The target was a bacterial DUF3310 domain-containing protein.

Target sequence: MTDMVNAPDHYRGHASGVECIEIAEHMPFTIGSAFKYVYRRNDKWNTLEDLRKSAWYLRRHIASGLDDVWTGGWNAVHASSQLLKVITHEPAGDVRIFYSSILANDPRAALAAIEREIARVEAIAS

Starting nanobody, numbered sequentially along the chain: QVQLQESGGGLVQAGGSLRLSCAASGNTSRIYIMGWYRQAPGKEREFVAAIFNDGSTEYADSVKGRFTISRDNAKNTVYLQMNSLKPEDTAVYYCASLLRGYWGQGTQVTVSS

Predicted starting complex, target first:
Amino acid sequence: MTDMVNAPDHYRGHASGVECIEIAEHMPFTIGSAFKYVYRRNDKWNTLEDLRKSAWYLRRHIASGLDDVWTGGWNAVHASSQLLKVITHEPAGDVRIFYSSILANDPRAALAAIEREIARVEAIAS
Amino acid sequence: QVQLQESGGGLVQAGGSLRLSCAASGNTSRIYIMGWYRQAPGKEREFVAAIFNDGSTEYADSVKGRFTISRDNAKNTVYLQMNSLKPEDTAVYYCASLLRGYWGQGTQVTVSS
């Protein structure tokens, strides 16, 4: 009865139910953008394009000499709890490694994970 | 400014147990979340477990029900009790101060069949 009315909501949500902004607002702009593009990569037609945008923002963050992926200590504690829910609800694979690398404040490992995911998606599309 | 030292790794038979320890020293006042990650040969480092200052915990699905993370605040030490160990648990286990990005040097856990 309510099939068409309820369909749009599943495109906005991760299986964890966590909202992107609850995590991303505690990150520098570059990292928050990279996170957003991974988190919402399946909301639109262009999953590969979104992964590439994520990688671009991560490379920019790293190139600027910024190592930290969080803007504050204690005020990011709730955000990290939400990110853990994302990690535990994400299927095993490089996207889960991306999230767990962000949690561990390791932007280089996060970038490597996204680059592997891009390669995987490219292989499927060819 | 934070040093993390793991201990308690070793060789154990499948079905056995180990308890890993992670002692934190230095400026520990801003360590809000401690966690364990592991890295098997040829694989990426993966999340295992985390504990928050309020005592709440989270676990990877692959270890839930078998591993228990705990904290002794008086000793600034975090523990990982690993029960019902399987060969696929074989890895170097790393302690981490999440959010702050501090890592220990790792302790080897080898589970023989």

All structures and binding effects below were computed, and none is an experimental finding.

## Trial 1: G101L

According to the prediction, G101L made the binder far worse at holding the target. Gly101, in the binder's CDR3, had only grazed target Ala104 and Asn105, and the leucine variant could not be placed reliably. There may have been no room for a side chain, or the loop may have needed glycine's backbone freedom. The starting design remained the parent sequence.

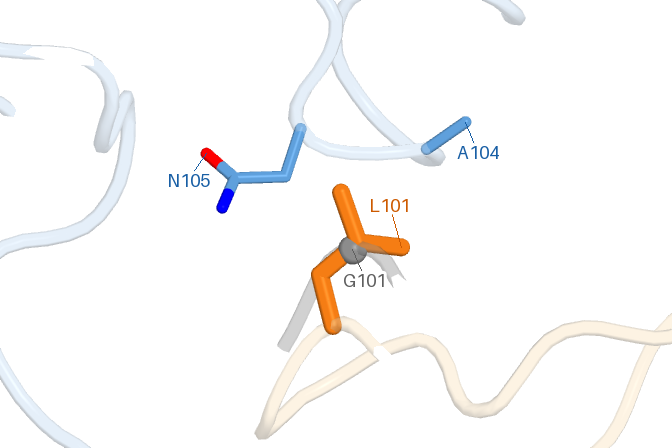
G101L beside target Ala104 and Asn105, with the old residue in gray, the new one in orange and target residues in blue. These views use one predicted model apiece and draw its polar contacts as dashes; the text counts only contacts that most of the models share.

## Trial 2: L99G/R100G

For L99G/R100G, predicted binding was greatly weakened relative to the parent sequence. In CDR3, Leu99 had rested against target Trp70, Ala76 and Val77 and made a backbone hydrogen bond to target Asn105, which binder Arg100 only brushed. The variant had no dependable binding mode and was dropped. Lost hydrophobic contact and a floppier loop were both plausible causes, and the edits could not be judged separately.

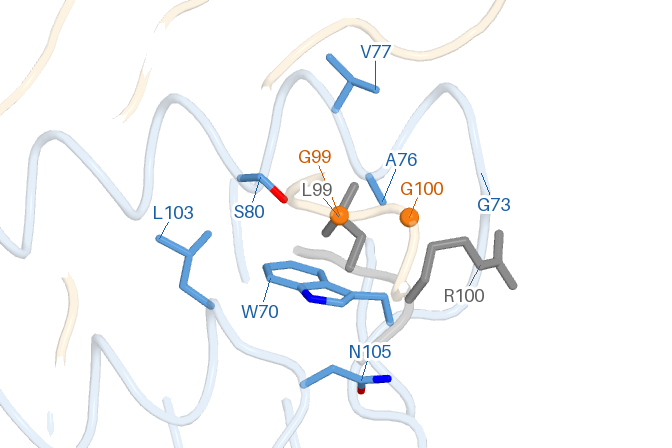
L99G/R100G with nearby target residues, including Trp70, Ala76, Val77 and Asn105.

## Trial 3: F52P

F52P left the nanobody an about equally good binder in the prediction. Phe52 in CDR2 had covered target Val77, Ser81 and Leu84, whereas proline reached only Leu84. The aromatic ring's wider reach therefore seemed dispensable. The parent sequence was unchanged.

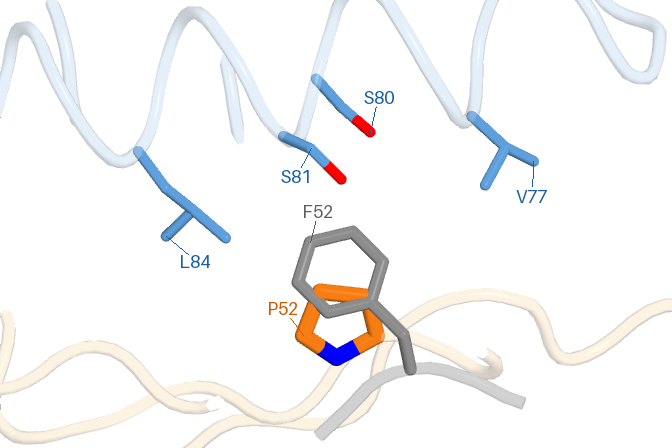
F52P next to target Val77, Ser80, Ser81 and Leu84.

## Trial 4: I33V/F52P

I33V/F52P likely favored complex formation. Pro52 again touched only target Leu84. In CDR1, Ile33 had skimmed target Val77 and Ser80, and the shorter valine skimmed just Ser80. Binder Arg100 also gained a backbone hydrogen bond to target Asn105.

Since F52P alone had been neutral, I33V appeared to make the difference, at least alongside proline. The smaller side chains may have let the loops settle better against the target helix. Both edits entered the parent sequence.

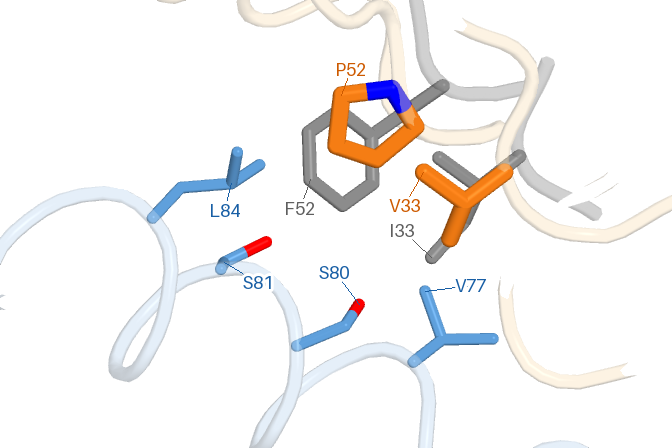
I33V/F52P facing target Val77, Ser80, Ser81 and Leu84.

## Trial 5: L98I

The prediction was that L98I made the binder much worse at holding the target. Leu98 in CDR3 had sat against target Leu103 and Ala104, but the isoleucine variant found no convincing placement and was discarded. Isoleucine is similar in size and hydrophobicity but branches closer to the backbone, so this site probably depended on shape.

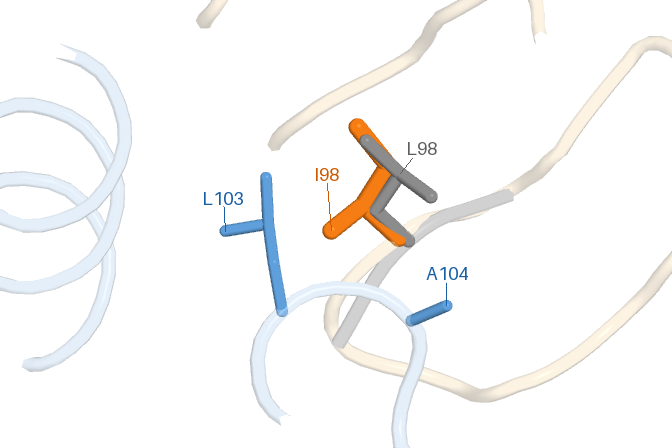
L98I beside target Leu103 and Ala104.

## Trial 6: L99T

Modelled binding with L99T was weaker than with the parent sequence. Binder Leu99 by now lay against target Trp70, Ala76 and Ser80, with a hydrogen bond between its backbone and that of target Leu103. Threonine kept that bond and the Trp70 contact but lost Ala76 and Ser80, and binder Arg100 lost its bond to target Asn105. A short, polar side chain apparently filled this largely nonpolar patch poorly, and the edit was not kept.

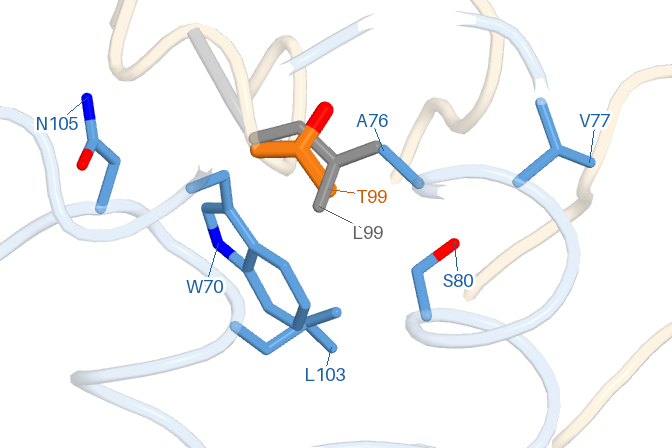
L99T among target residues including Trp70, Ala76, Ser80 and Leu103.

## Trial 7: L99M

L99M left the nanobody a stronger predicted binder. Methionine preserved leucine's contacts with target Trp70, Ala76 and Ser80, along with the backbone bond to target Leu103. Elsewhere, binder Tyr32 came against target Ala76, binder Val33 against target Ser80 and binder Asp54 against target Val77, although binder Arg100 lost its bond to target Asn105.

The flexible, unbranched side chain may have filled the patch while letting CDR1 and CDR2 draw closer. L99M was carried forward.

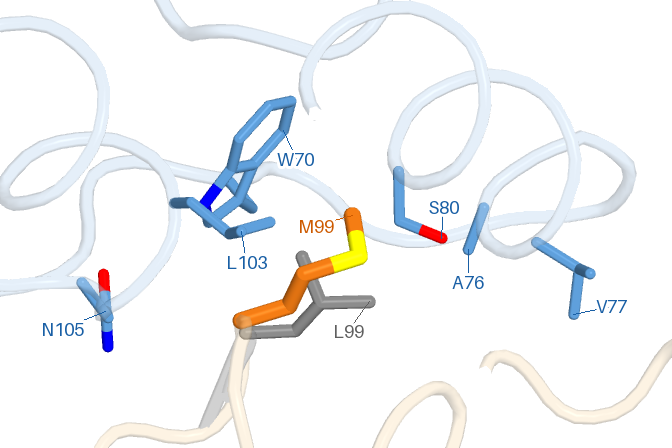
L99M with its target neighbors, including Trp70, Ala76, Ser80 and Leu103.

## Trial 8: Y32H

Y32H likely left complex formation about the same. Tyr32 in CDR1 had contacted target Ala76 and Val77, and the smaller histidine ring kept only Ala76. Its contact with Val77 seemed to contribute little. The parent sequence retained tyrosine.

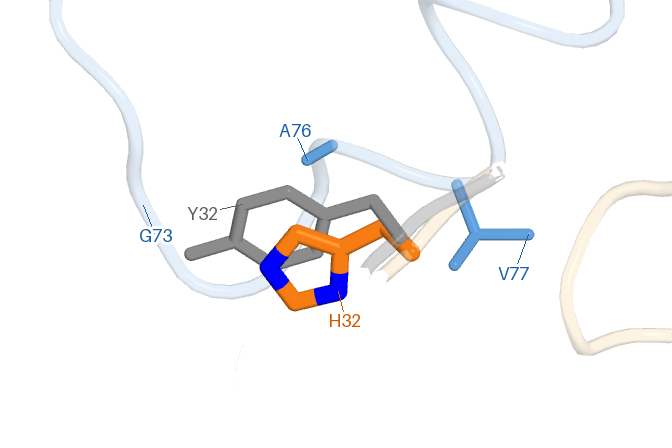
Y32H near target Gly73, Ala76 and Val77.

## Trial 9: A50L

By the prediction, A50L made the binder far worse at holding the target. Ala50 in CDR2 had fitted against target Leu84, and with leucine there the complex had no trustworthy arrangement. The methyl group probably already filled the available space, leaving extra bulk to crowd the interface. Alanine stayed.

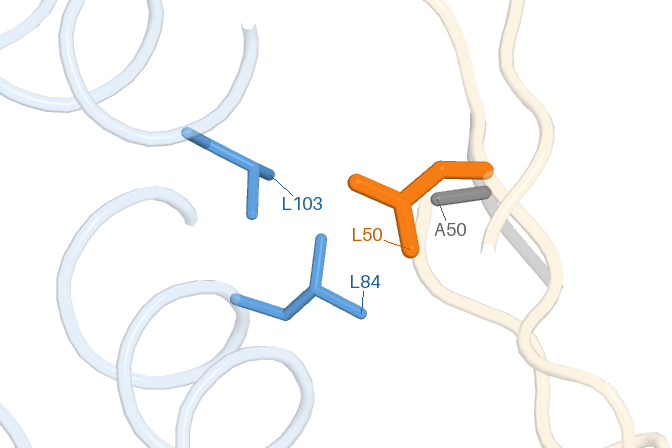
A50L beside target Leu84 and Leu103.

## Trial 10: G101M

With G101M, computed binding fell far below that of the parent sequence. Binder Gly101 had still made only glancing contact with target Ala104 and Asn105, and the methionine variant could not be positioned with confidence. A flexible side chain thus fared poorly just as a branched one had, again suggesting tight space or a backbone shape that needed glycine. The edit was dropped.

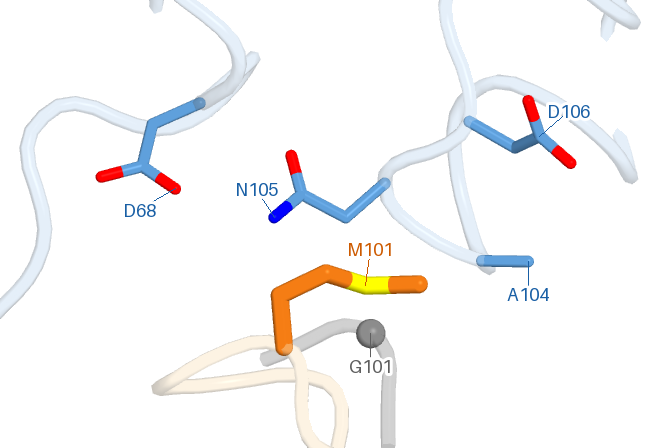
G101M near target Asp68, Ala104, Asn105 and Asp106.

## Trial 11: L98K

L98K left the nanobody a far weaker binder in the prediction. It put a charged side chain where binder Leu98 had met the nonpolar target residues Leu103 and Ala104, and no reliable complex emerged. Losing leucine's fit and shielding a charge from water were both likely costs. Leucine was retained.

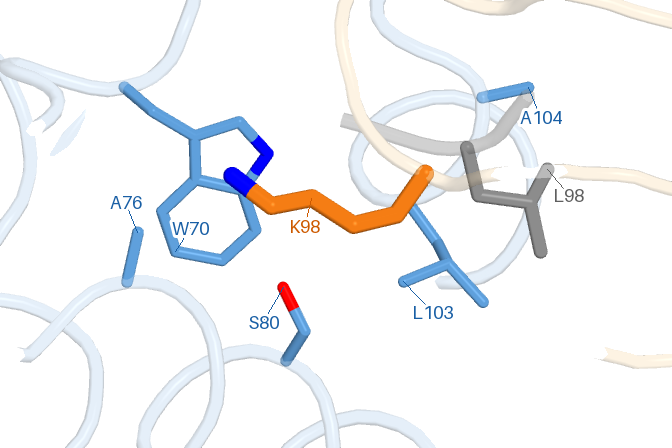
L98K with target Trp70, Ala76, Ser80, Leu103 and Ala104.

## Trial 12: Y32N

Y32N likely had little effect on complex formation. Where binder Tyr32 had touched target Ala76 and Val77, asparagine touched only Val77. Together with the histidine result, this suggested that neither contact was essential by itself and that the position did not need a ring. The parent sequence stayed the same.

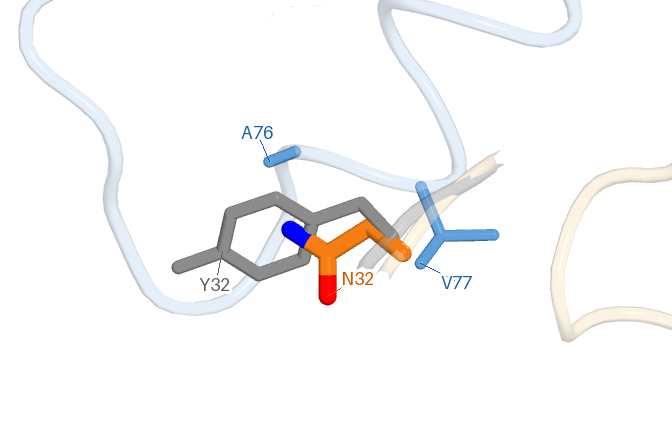
Y32N next to target Ala76 and Val77.

## Trial 13: E58Y

According to the prediction, E58Y made the binder better at holding the target. Glu58 in CDR2 had leaned on target Leu84, and tyrosine covered Ser81 as well. Binder Met99 gained a backbone hydrogen bond to target Asn105, while binder Tyr32 lost contact with target Val77 and binder Asp54 lost a hydrogen bond to target Ser81.

A broad, uncharged ring plausibly suited the hydrophobic Leu84 better than a carboxylate did. E58Y joined the parent sequence.

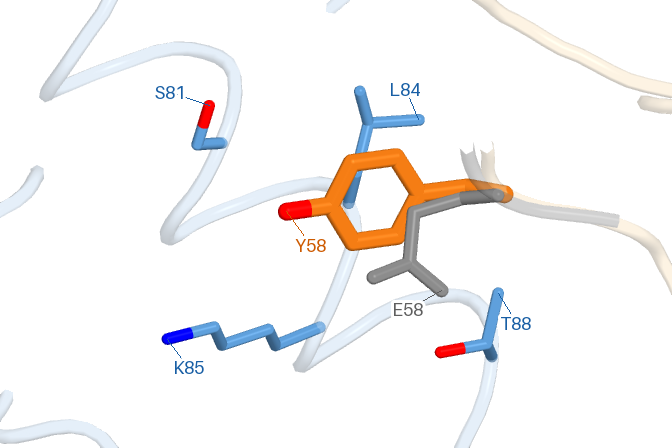
E58Y facing target Ser81, Leu84, Lys85 and Thr88.

## Trial 14: L98K

For L98K on this updated background, predicted binding was much weaker than for the parent sequence. Binder Leu98 had contacted target Leu103 and Ala104. Lysine kept Leu103, left Ala104 and reached target Trp70 and Ser80, hydrogen bonding to the serine. Binder Met99, in turn, lost its hold on target Trp70, Ala76 and Ser80.

Lysine therefore seemed to displace its neighbor from the patch. Binder Tyr32 regained target Val77 and binder Arg100 formed a salt bridge with target Asp67, but these gains evidently did not compensate. The edit was not kept.

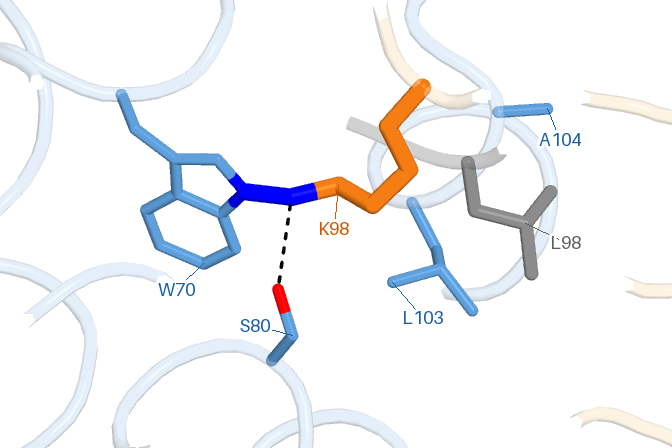
L98K among target Trp70, Ser80, Leu103 and Ala104.

## Trial 15: Y32N/D54S

Y32N/D54S left the nanobody about as good a predicted binder as before. Binder residue 32 traded target Ala76 for Val77, while Ser54 in CDR2 had no lasting contact where aspartate had touched Val77. Binder Val33 lost target Ser80, binder Tyr58 lost target Ser81, and binder Met99 lost its bond to target Asn105.

The contacts did not explain the even outcome, though the lost ones may have been peripheral. Neither edit was carried forward.

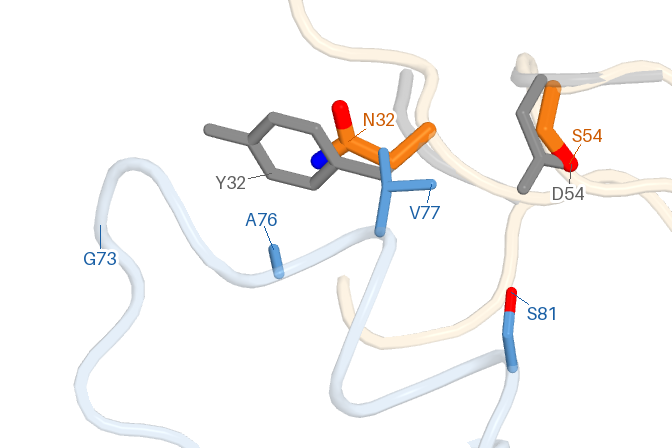
Y32N/D54S near target Gly73, Ala76, Val77 and Ser81.

## Trial 16: Y58K/M99L

Y58K/M99L likely disfavored complex formation by a wide margin. Binder Tyr58 had covered target Ser81 and Leu84. Binder Met99 had contacted target Trp70, Ala76 and Ser80, with backbone bonds to target Leu103 and Asn105. The variant had no credible placement and was discarded.

Leucine at 99 had supported a modelled complex earlier, which cast suspicion on Lys58, a positive charge close to target Leu84 and Lys85. However, Y58K was never tried alone, and leucine had already fared worse than methionine.

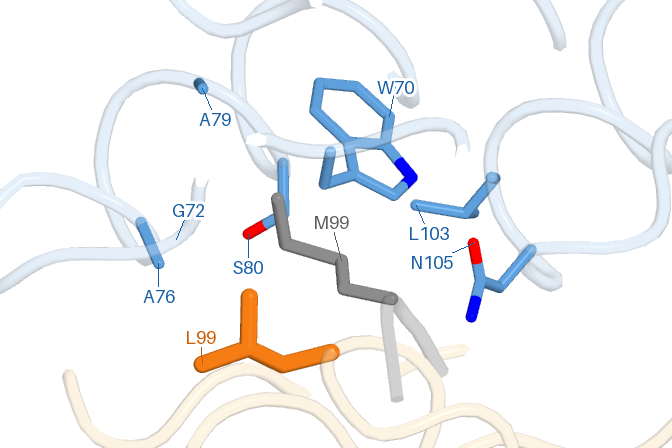
M99L laid onto the parent sequence's pose, with target residues including Trp70, Ala76, Ser80 and Leu103.

## What the predictions favored

The best design came from trial 13 and carried I33V/F52P/E58Y/L99M. It was predicted to bind far better than the starting nanobody, with a confidently modelled interface.

Final sequence: QVQLQESGGGLVQAGGSLRLSCAASGNTSRIYVMGWYRQAPGKEREFVAAIPNDGSTYYADSVKGRFTISRDNAKNTVYLQMNSLKPEDTAVYYCASLMRGYWGQGTQVTVSS

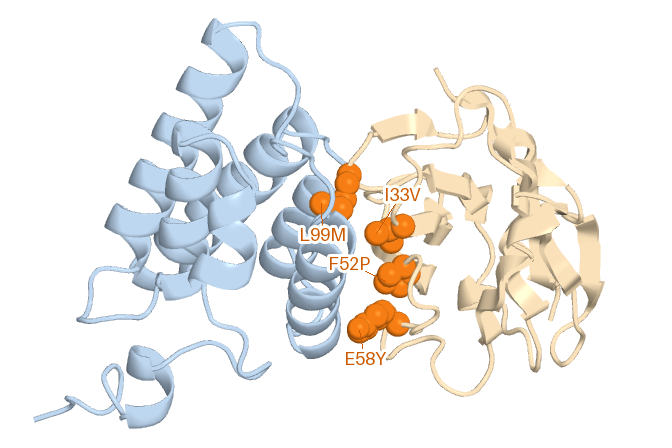
The whole final complex, with the target in pale blue, the binder in pale orange and side chains that differ from the start as orange spheres.

The predictions favored well-fitted hydrophobic side chains in CDR3. Binder position 98 needed leucine against target Leu103 and Ala104. Position 99 did best with methionine against target Trp70, Ala76 and Ser80, with its backbone bonded to target Leu103 and Asn105. Position 101 did best as glycine.

Around target Leu84, the favored binder residues were a small Ala50 and an aromatic Tyr58, with Pro52 accepted in combination with Val33. Binder position 32 tolerated smaller polar residues, and Asp54 appeared replaceable.

The binder's framework also took part, although it was never edited. Its Tyr37 hydrogen bonded to the backbone of target Ser100 and joined binder Trp103 against target Ala104. Binder Phe47 contacted target Leu84 and Ile87, and binder Glu44 lay against target Ile97 and formed a salt bridge with target Arg116.

The predictions argued against added bulk at binder positions 50 and 101, isoleucine or lysine at 98, threonine at 99, and glycines at 99 and 100 together. Less certainly, they also disfavored lysine at 58.